The target was a VOC family protein.

Target sequence: MKEFNAYLNFSGNCRQAMEFYAKCLDADVQIMPFSQGPMEVTPETKDMVLHSRLSKGDQVIMASDCPPGTPMTVGNNVSICINCESRDEVDKFFGSLGEKGNVILPVQDMFWGAYFGMLTDQFGINWMLNFETPKAS

Starting minibinder sequence: SARRRLIRRIARLLRSLQRQLNAIEGTDFDYDFGDDDDDEEVDAEVDAVLAGVSREDLEGMFRNYLRILLELRAAEQ

Modelled complex:
């Protein structure tokens, strides 16, 4: 196995979500609109995303908008965990990703030594922010 | 119907993606995506755009839109 990659589906707000993630995570985003493919382009769909790529270093998340009429259900059974490099990075990402979202578990020290929080963002994506504090020798 | 037009549009996208992936791999894979509304001018524009897209992005797009097509067809049943 080489890697895991998440693929995210949205219902018309993929551009807003991916640009938001790029800002929150200090990452790069590339977007292909519906107009670059064979999709029907109407005032409703002209800004919908055919394909997008969020990248930070070697890490990639891809996403697109499901075309109108595609069945889609938003659930709570999947979360993306960001393993942060510091407590400060956990606080930064939790604050920014959580804007207009819902806090599920406020960031706190866990009994096993992690600095950890859980949220659902304004686009319905579930995130966990985690930092393993260095263990005492 | 709107659903059938959508299925045809997705099938055209999948054919364009298949052409680009075949070109990269040196293969001649010819998957049947069902009825299509062939518009060679539209496909040529799409093919030109996709020629600049990375292999990883082409594969991601192919997998995603194939899943959507299969779900739309299952909903027709």
């Amino acid at each position: 196995m080489k890697e895991f990659n998440a693929y995210l589906n949205f219902s018309g707000n993929c551009r807003q979500a991916m640009e938001f993630y790029a800002k929150c995570l200090d990452a790069d985003v590339q977007i292909m609109p519906f107009s670059q493919g064979p999709m029907e382009v109407t005032p409703e769909t002209k800004d919908m995303v055919l394909h997008s790529r969020l990248s930070k270093g070697d890490q990639v998340i891809m996403a697109s908008d499901c075309p109108p009429g595609t069945p889609m259900t938003v659930g709570n059974n999947v979360s993306i965990c960001i393993n942060c490099e510091s407590r400060d990075e956990v606080d930064k990402f939790f604050g920014s990703l959580g804007e207009k979202g819902n806090v599920i578990l406020p960031v706190q020290d866990m009994f096993w030594g992690a600095y950890f929080g859980m949220l659902t963002d304004q686009f319905g994506i579930n995130w966990m922010l985690n930092f393993e504090t260095p263990k005492a020798s | 119907s709107a659903r059938r037009r959508l299925i045809r549009r997705i099938a055209r996208l999948l054919r364009s993606l298949q052409r680009q992936l075949n070109a990269i791999e040196g293969t001649d894979f010819d998957y049947d995506f069902g009825d299509d509304d062939d518009d060679e001018e539209v496909d040529a524009e799409v093919d030109a755009v996709l020629a600049g897209v990375s292999r990883e992005d082409l594969e991601g797009m192919f997998r995603n839109y194939l899943r959507i097509l299969l779900e739309l067809r299952a909903a027709e049943q």

Every structure and outcome described here came from computer prediction, and none was measured in a laboratory.

Round 1 made the edits G60S+N64M in the binder's third helix. Gly60 had only grazed target Tyr7 and Met62, while Asn64 had hydrogen-bonded to target Tyr7, Asn9 and Ser64. The variant ranked lower than its parent, the best design so far, and could not be placed reliably on the target. Methionine cannot reproduce an amide's hydrogen bonds, which offered a likely explanation, although the serine may have contributed.

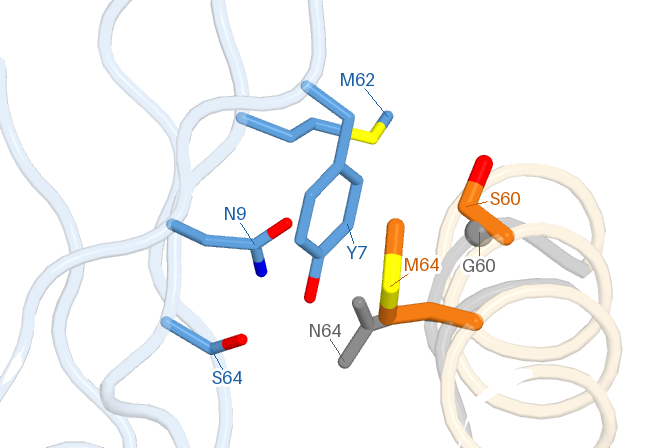
G60S+N64M beside target Tyr7, Asn9, Met62 and Ser64, with old side chains gray, new ones orange and target residues blue. Here and below, any dashes link polar atoms that lie close in one sampled model; the text follows the consensus of the predictions, so the two can differ.

Round 2 introduced R5K+R9L in the first helix. Arg5 had no lasting contact with the target, whereas Arg9 had hydrogen-bonded to the backbone of target Pro38 and leaned on Met39. The ranking was essentially unchanged, and the parent was retained. Lys5 also stayed free, and Leu9 lay against target Pro38 and Met39, so nonpolar contact may have offset the lost hydrogen bond.

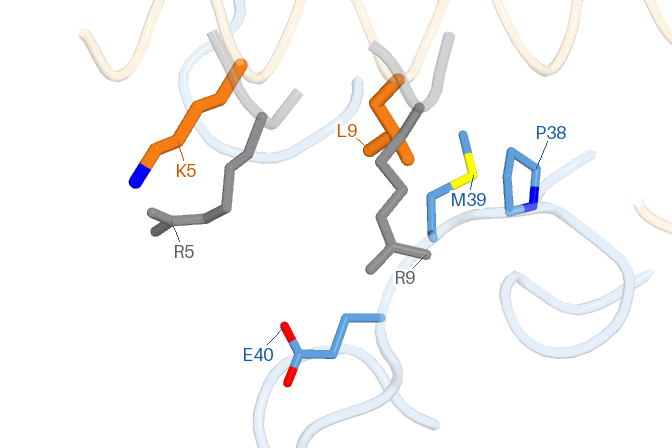
R5K+R9L near target Pro38, Met39 and Glu40.

In round 3, L6W replaced a first-helix leucine that had touched only target Pro67. The edit was predicted to stabilize the complex, and this design became the parent. Trp6 reached target Phe34, Met39, Glu40, Thr45, Pro67 and Pro68, and the neighboring binder Arg5 gained a salt bridge to target Glu40. The broad indole ring apparently filled a largely nonpolar space that leucine was too small to span.

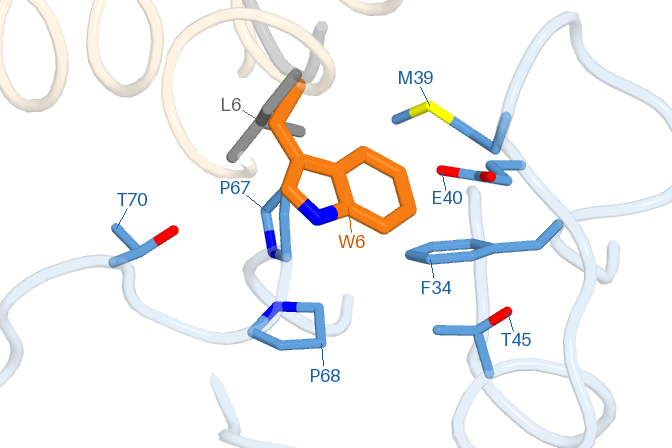
L6W among target Phe34, Met39, Glu40, Thr45, Pro67 and Pro68.

Round 4 combined W6L+L13F+E56D. Trp6 had held the contacts just described, and first-helix Leu13 had rested on target Pro38. Glu56, in the third helix, had paired with target Arg53 and touched Met62, but lay near the like charge of target Glu3. This combination ranked lower. Phe13 added target Leu50, but Leu6 kept only Pro67, and the shorter Asp56 lost the salt bridge and scarcely reached Met62. Removing the indole was a plausible cause, though not one this round isolated.

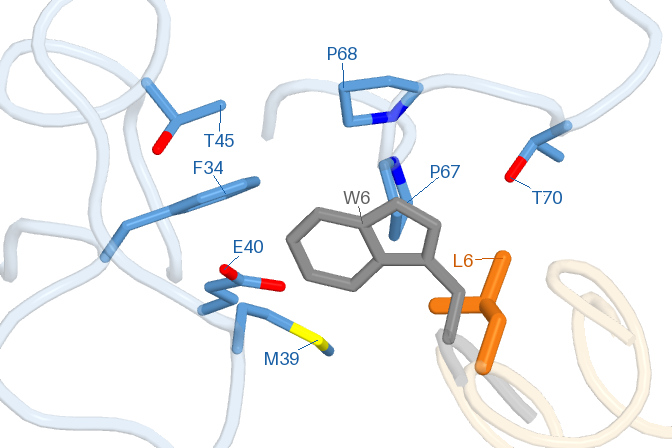
W6L with target Phe34, Met39, Glu40, Thr45, Pro67 and Pro68.

Round 5 tested L13F+V46I+E56R. Leu13 and second-helix Val46 had both touched target Pro38, Val46 also meeting Gly37, and Glu56 had sat between target Glu3 and Arg53. Together the edits were predicted to destabilize the complex. Arg56 formed a salt bridge with target Glu3, hydrogen-bonded to Asn5 and lay on Val60 and Met62. Ile46 kept valine's partners and Phe13 again reached target Leu50, while binder Met61 lost that same leucine. The new contacts did not readily explain the result, although extra bulk near target Pro38 may have shifted the fit.

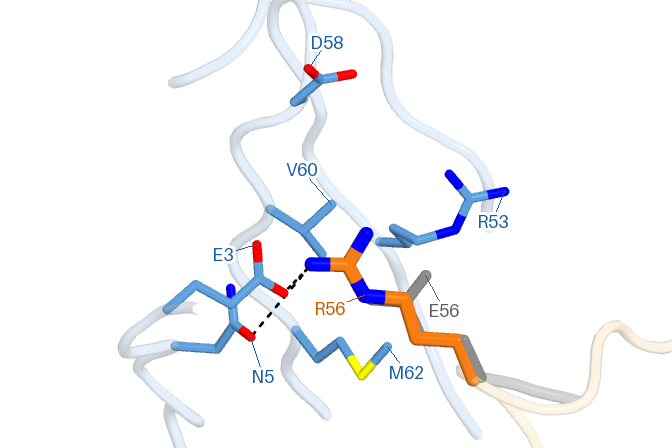
E56R near target Glu3, Asn5, Arg53, Val60 and Met62.

The edits of round 6 were S54E+D57N+M61F. Ser54, in a binder loop, had brushed target Arg53. In the third helix, Asp57 had made a salt bridge to that arginine and a hydrogen bond to target His51, and Met61 had nestled against target Met32, Leu50 and His51. The design ranked far lower, with no dependable binding arrangement. Neutralizing the aspartate or exchanging a flexible chain for a rigid ring could each have been responsible.

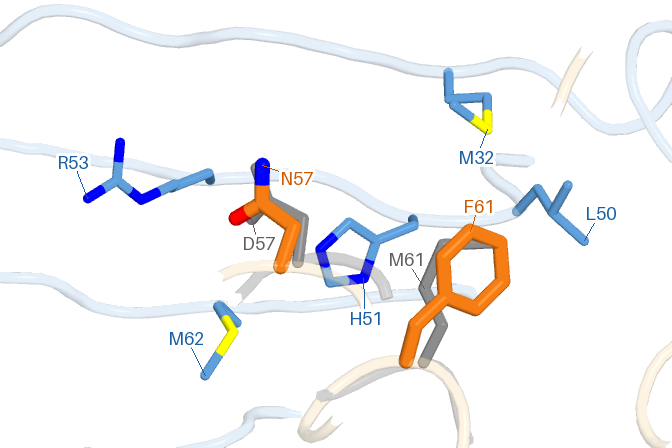
D57N+M61F beside target Met32, Leu50, His51 and Arg53.

Round 7 made M61A alone, shortening the side chain that had touched target Met32, Leu50 and His51. A large predicted destabilization followed. Of those partners, Ala61 retained only His51, and a new contact between binder Leu13 and target Leu50 did not compensate. Methionine's long nonpolar chain probably filled a hollow that a methyl group left mostly empty.

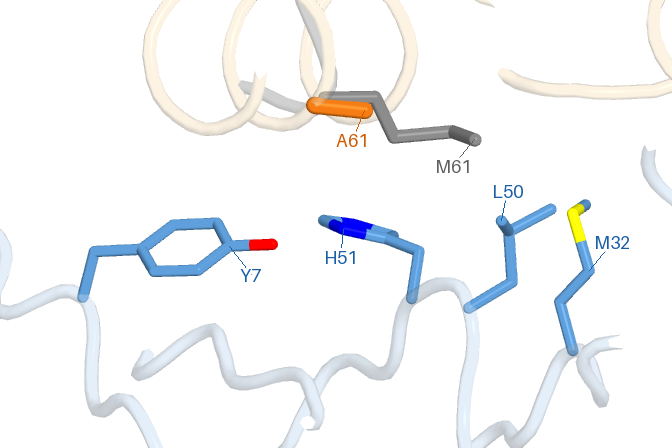
M61A with target Tyr7, Met32, Leu50 and His51.

In round 8, D57Y replaced the aspartate that had engaged target His51 and Arg53. The variant fell far below the parent in rank, and its position on the target was uncertain. A compact carboxylate seemed well matched to these two residues, whereas tyrosine is both uncharged and much larger. Loss of charge was a feature shared with the earlier asparagine variant.

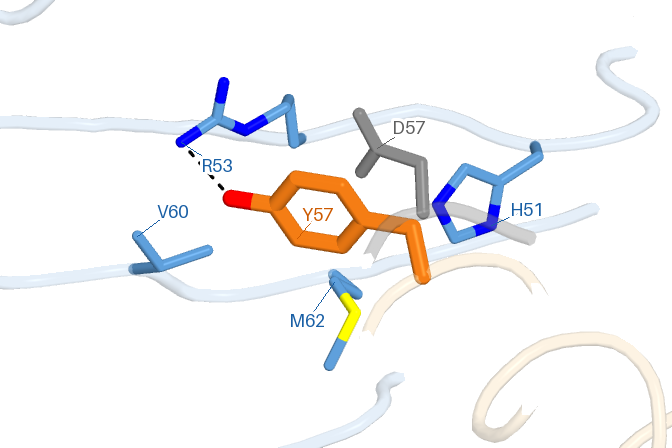
D57Y near target His51, Arg53, Val60 and Met62.

Round 9 introduced L13Q, at a position whose only steady partner had been target Pro38. This edit was predicted to destabilize the complex greatly, and no convincing docked structure emerged. A proline ring offers no hydrogen-bonding partner to glutamine, so burying the amide there would probably be costly. Leucine may also have supported the binder's own fold.

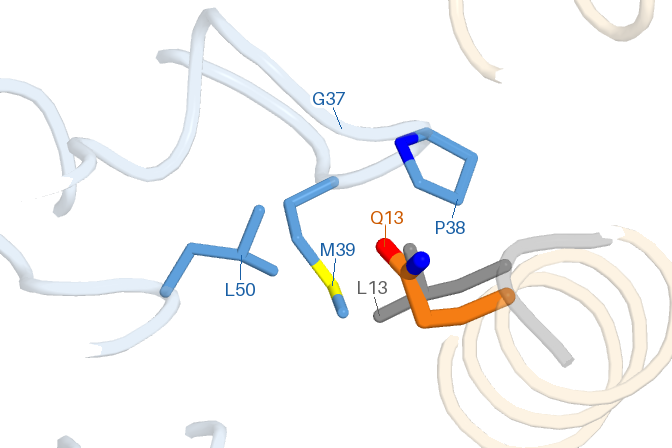
L13Q beside target Gly37, Pro38, Met39 and Leu50.

Round 10 applied Y65L to the third helix, where tyrosine had lain against target Met39 and Leu50 and hydrogen-bonded to the Leu50 backbone. The design ranked far lower. Leu65 made no persistent contact, and the first helix also suffered: Arg5 and Trp6 lost target Glu40, and Arg9 lost its hydrogen bond to target Pro38. Leucine lacks both the reach and the donor group of tyrosine, which apparently helped seat this whole region.

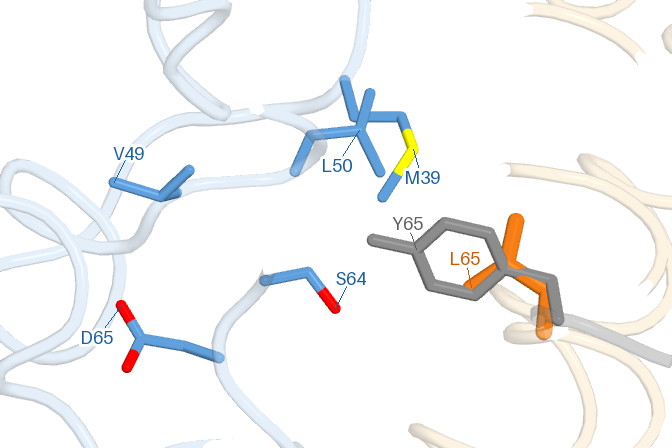
Y65L with target Met39, Val49, Leu50, Ser64 and Asp65.

Round 11 brought together W6Q+V46T+M61L. Trp6 had spanned the site between target Phe34 and Pro68, Val46 had touched target Gly37 and Pro38, and Met61 had met target Met32, Leu50 and His51. The predicted result was a much less stable complex, without a trustworthy orientation. Two nonpolar contacts had become more polar and a third had become shorter and branched. Any of these could have mattered, and their effects could not be separated.

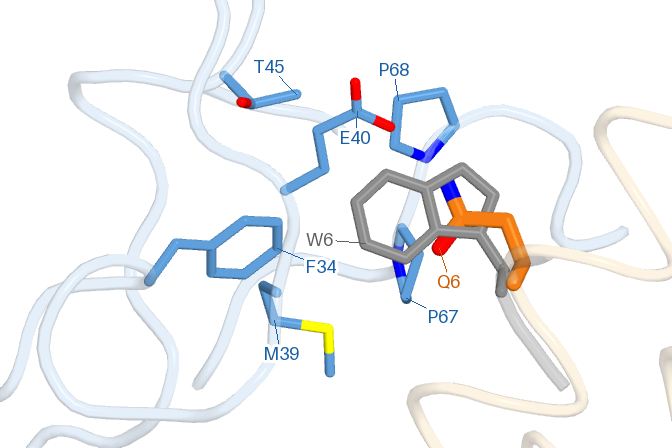
W6Q among target Phe34, Met39, Glu40, Thr45, Pro67 and Pro68.

Round 12 made Y65W+E71I in the third helix. Tyr65 had contacted target Met39 and Leu50, while Glu71 had no regular partner. The pair ranked higher and was carried into the new parent. Trp65 preserved those contacts, including the hydrogen bond to the target Leu50 backbone, and added target Phe34 and Pro67. Ile71 settled on target Pro71, and binder Arg67 gained a hydrogen bond to target Asn9. Tryptophan offers more surface while still carrying a donor, and isoleucine suits a proline ring, so both edits may have helped.

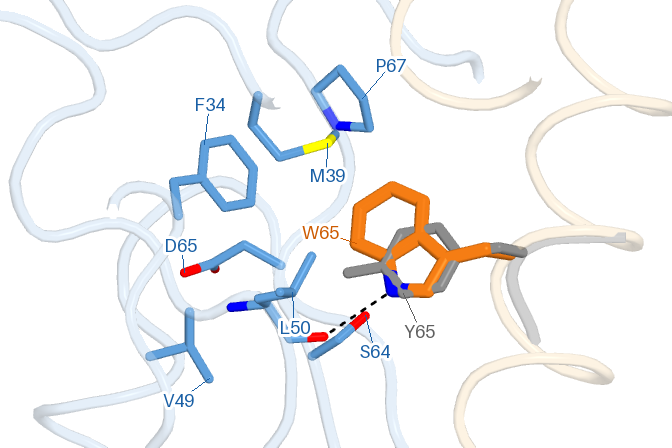
Y65W with target Phe34, Met39, Leu50 and Pro67.

Round 13 tried W6L by itself, removing the ring that had touched target Phe34, Met39, Glu40, Thr45, Pro67 and Pro68. The reversion was predicted to destabilize the complex. Leu6 again reached only target Pro67. Mirroring round 3, this suggested that the large ring remained valuable even with binder Trp65 covering some of the same target residues.

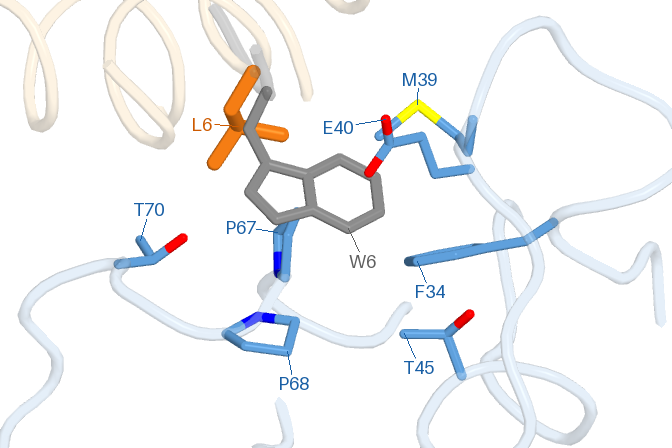
W6L near target Phe34, Met39, Glu40, Thr45, Pro67 and Pro68.

Round 14 comprised R12K+G60L+I71V. First-helix Arg12 had touched target Pro38, Gly60 had skimmed target Tyr7 and Met62, and Ile71 had rested on target Pro71. A lower rank resulted. Lys12 and Val71 kept their prolines, and Leu60 pressed against target Tyr7 and Met62, but binder Val53 and Glu56 lost target Met32 and Met62, respectively. A side chain at position 60 may have pushed the helix away, an idea consistent with round 1 but never tested alone.

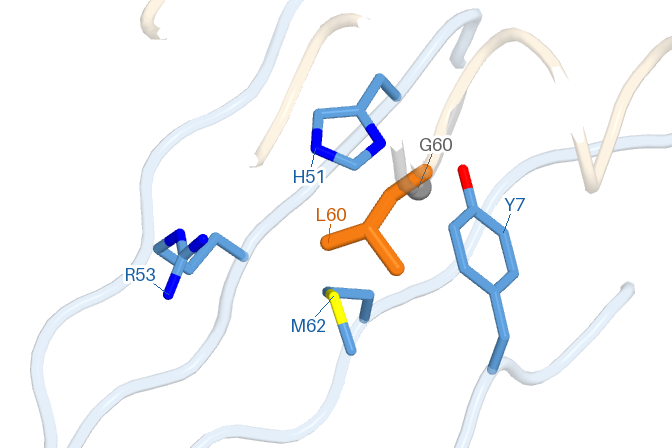
G60L beside target Tyr7, His51, Arg53 and Met62.

In round 15, R67E+I71Y+A75S altered the far end of the third helix. Arg67 had hydrogen-bonded to target Asn9, and Ile71 and Ala75 had shared target Pro71. These edits were predicted to destabilize the complex severely. Glu67 and Tyr71 found no stable partners, Ser75 hardly met the proline, and binder Asn64 lost its hydrogen bond to target Tyr7. This end of the helix seemed to have loosened, though no single edit could be blamed.

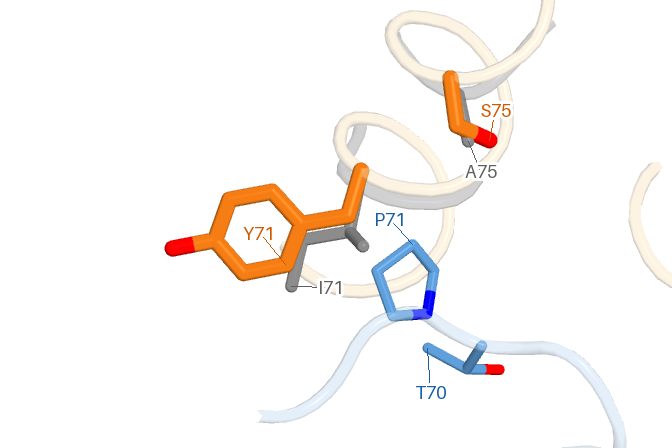
I71Y+A75S next to target Thr70 and Pro71.

Round 16 joined F29I+E45R+E56R. Neither Phe29, in a loop, nor Glu45, in the second helix, had engaged the target consistently. Glu56 had touched target Met62 and paired with Arg53 while lying close to Glu3. The design ranked higher and took over as the parent. Ile29 still had no steady target contact, but Arg45 hydrogen-bonded to the backbone of target Ser35 and Gly37. Arg56 formed a salt bridge with target Glu3 and lay across Val60 and Met62. New backbone bonds and relief of charge repulsion were both plausible gains. However, E56R had also appeared in the lower-ranked design of round 5, so its individual value remained uncertain.

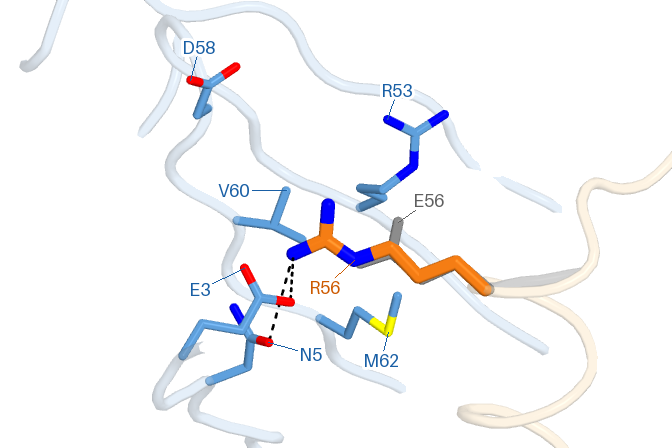
E56R with target Glu3, Asn5, Arg53, Val60 and Met62.

Round 17 introduced N64L+L72T in the third helix. Asn64 had hydrogen-bonded to target Tyr7, Asn9 and Ser64, and Leu72 had leaned on target Thr70. The variant ranked far below the parent. Leu64 touched target Tyr7, Met62 and Ala63 but could make no side-chain hydrogen bonds, and Thr72 nearly lost contact with target Thr70. As with methionine in round 1, a nonpolar residue probably suited this polar site poorly, although a second edit was present both times.

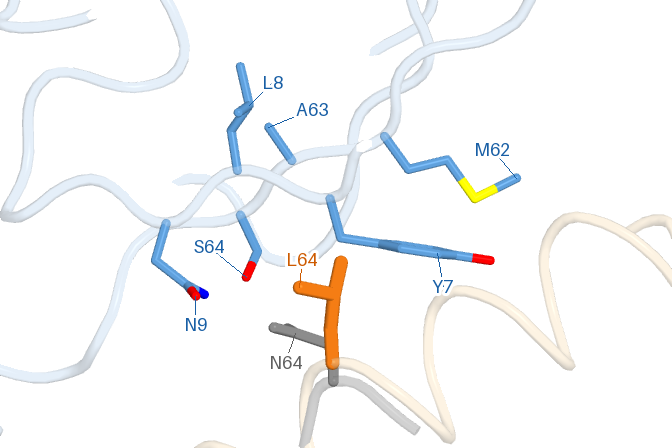
N64L among target Tyr7, Asn9, Met62, Ala63 and Ser64.

Round 18 made the reversions W6L+R56E+W65Y. Both tryptophans had contacted target Phe34, Met39 and Pro67, among others, and Arg56 had paired with target Glu3. The complex was predicted to be much less stable. Leu6 held only target Pro67, Glu56 merely grazed target Arg53 and Met62, and Tyr65 kept its backbone hydrogen bond but gave up target Phe34 and Pro67. The drop exceeded that from W6L alone in round 13, hinting that the other reversions added to the cost.

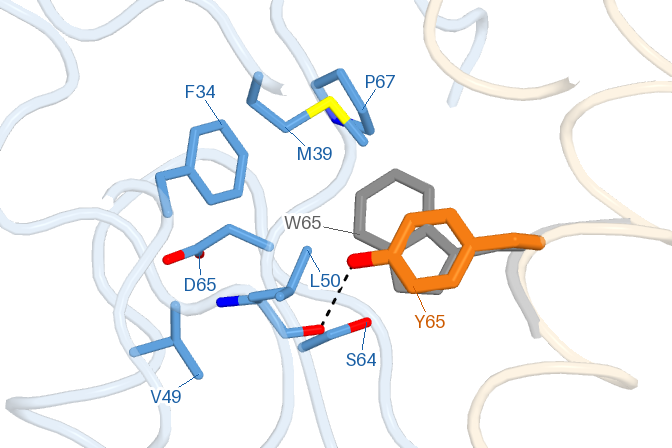
W65Y beside target Phe34, Met39, Leu50 and Pro67.

The best design overall was that of round 16, carrying L6W+F29I+E45R+E56R+Y65W+E71I. It ranked far higher than the starting design, and its interface was predicted with confidence.

Final sequence: SARRRWIRRIARLLRSLQRQLNAIEGTDIDYDFGDDDDDEEVDARVDAVLAGVSRRDLEGMFRNWLRILLILRAAEQ

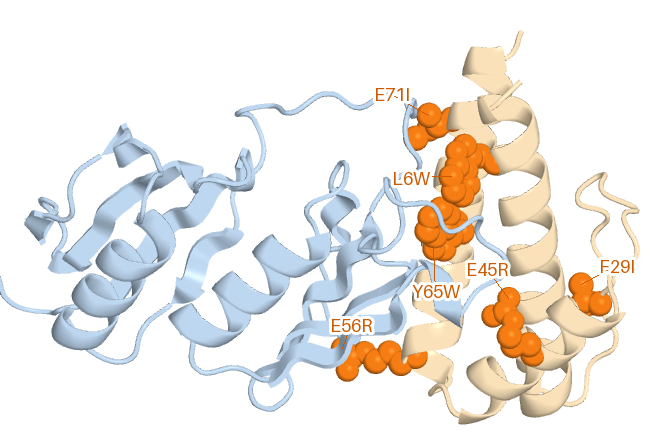
The final complex, with the target pale blue, the binder pale orange and the side chains that differ from the start as orange spheres.

Against this target, the predictions favored large aromatic side chains at binder positions 6 and 65, covering the patch formed by target Phe34, Met39 and Pro67, with position 65 also donating a hydrogen bond to the target Leu50 backbone. They favored leucine at 13 against target Pro38, and a long, flexible methionine at 61 against target Met32, Leu50 and His51. The polar sites appeared to prefer compact partners: aspartate at 57 for target His51 and Arg53, and asparagine at 64 for target Tyr7, Asn9 and Ser64. With less certainty, since these edits came in groups, the predictions also supported arginine at 45 toward the target Ser35 and Gly37 backbone, arginine at 56 toward target Glu3, and isoleucine at 71 on target Pro71. They argued against shrinking positions 6, 61 or 65, making 13 polar, or replacing the acid at 57, and more tentatively against a nonpolar residue at 64 or added bulk at 60.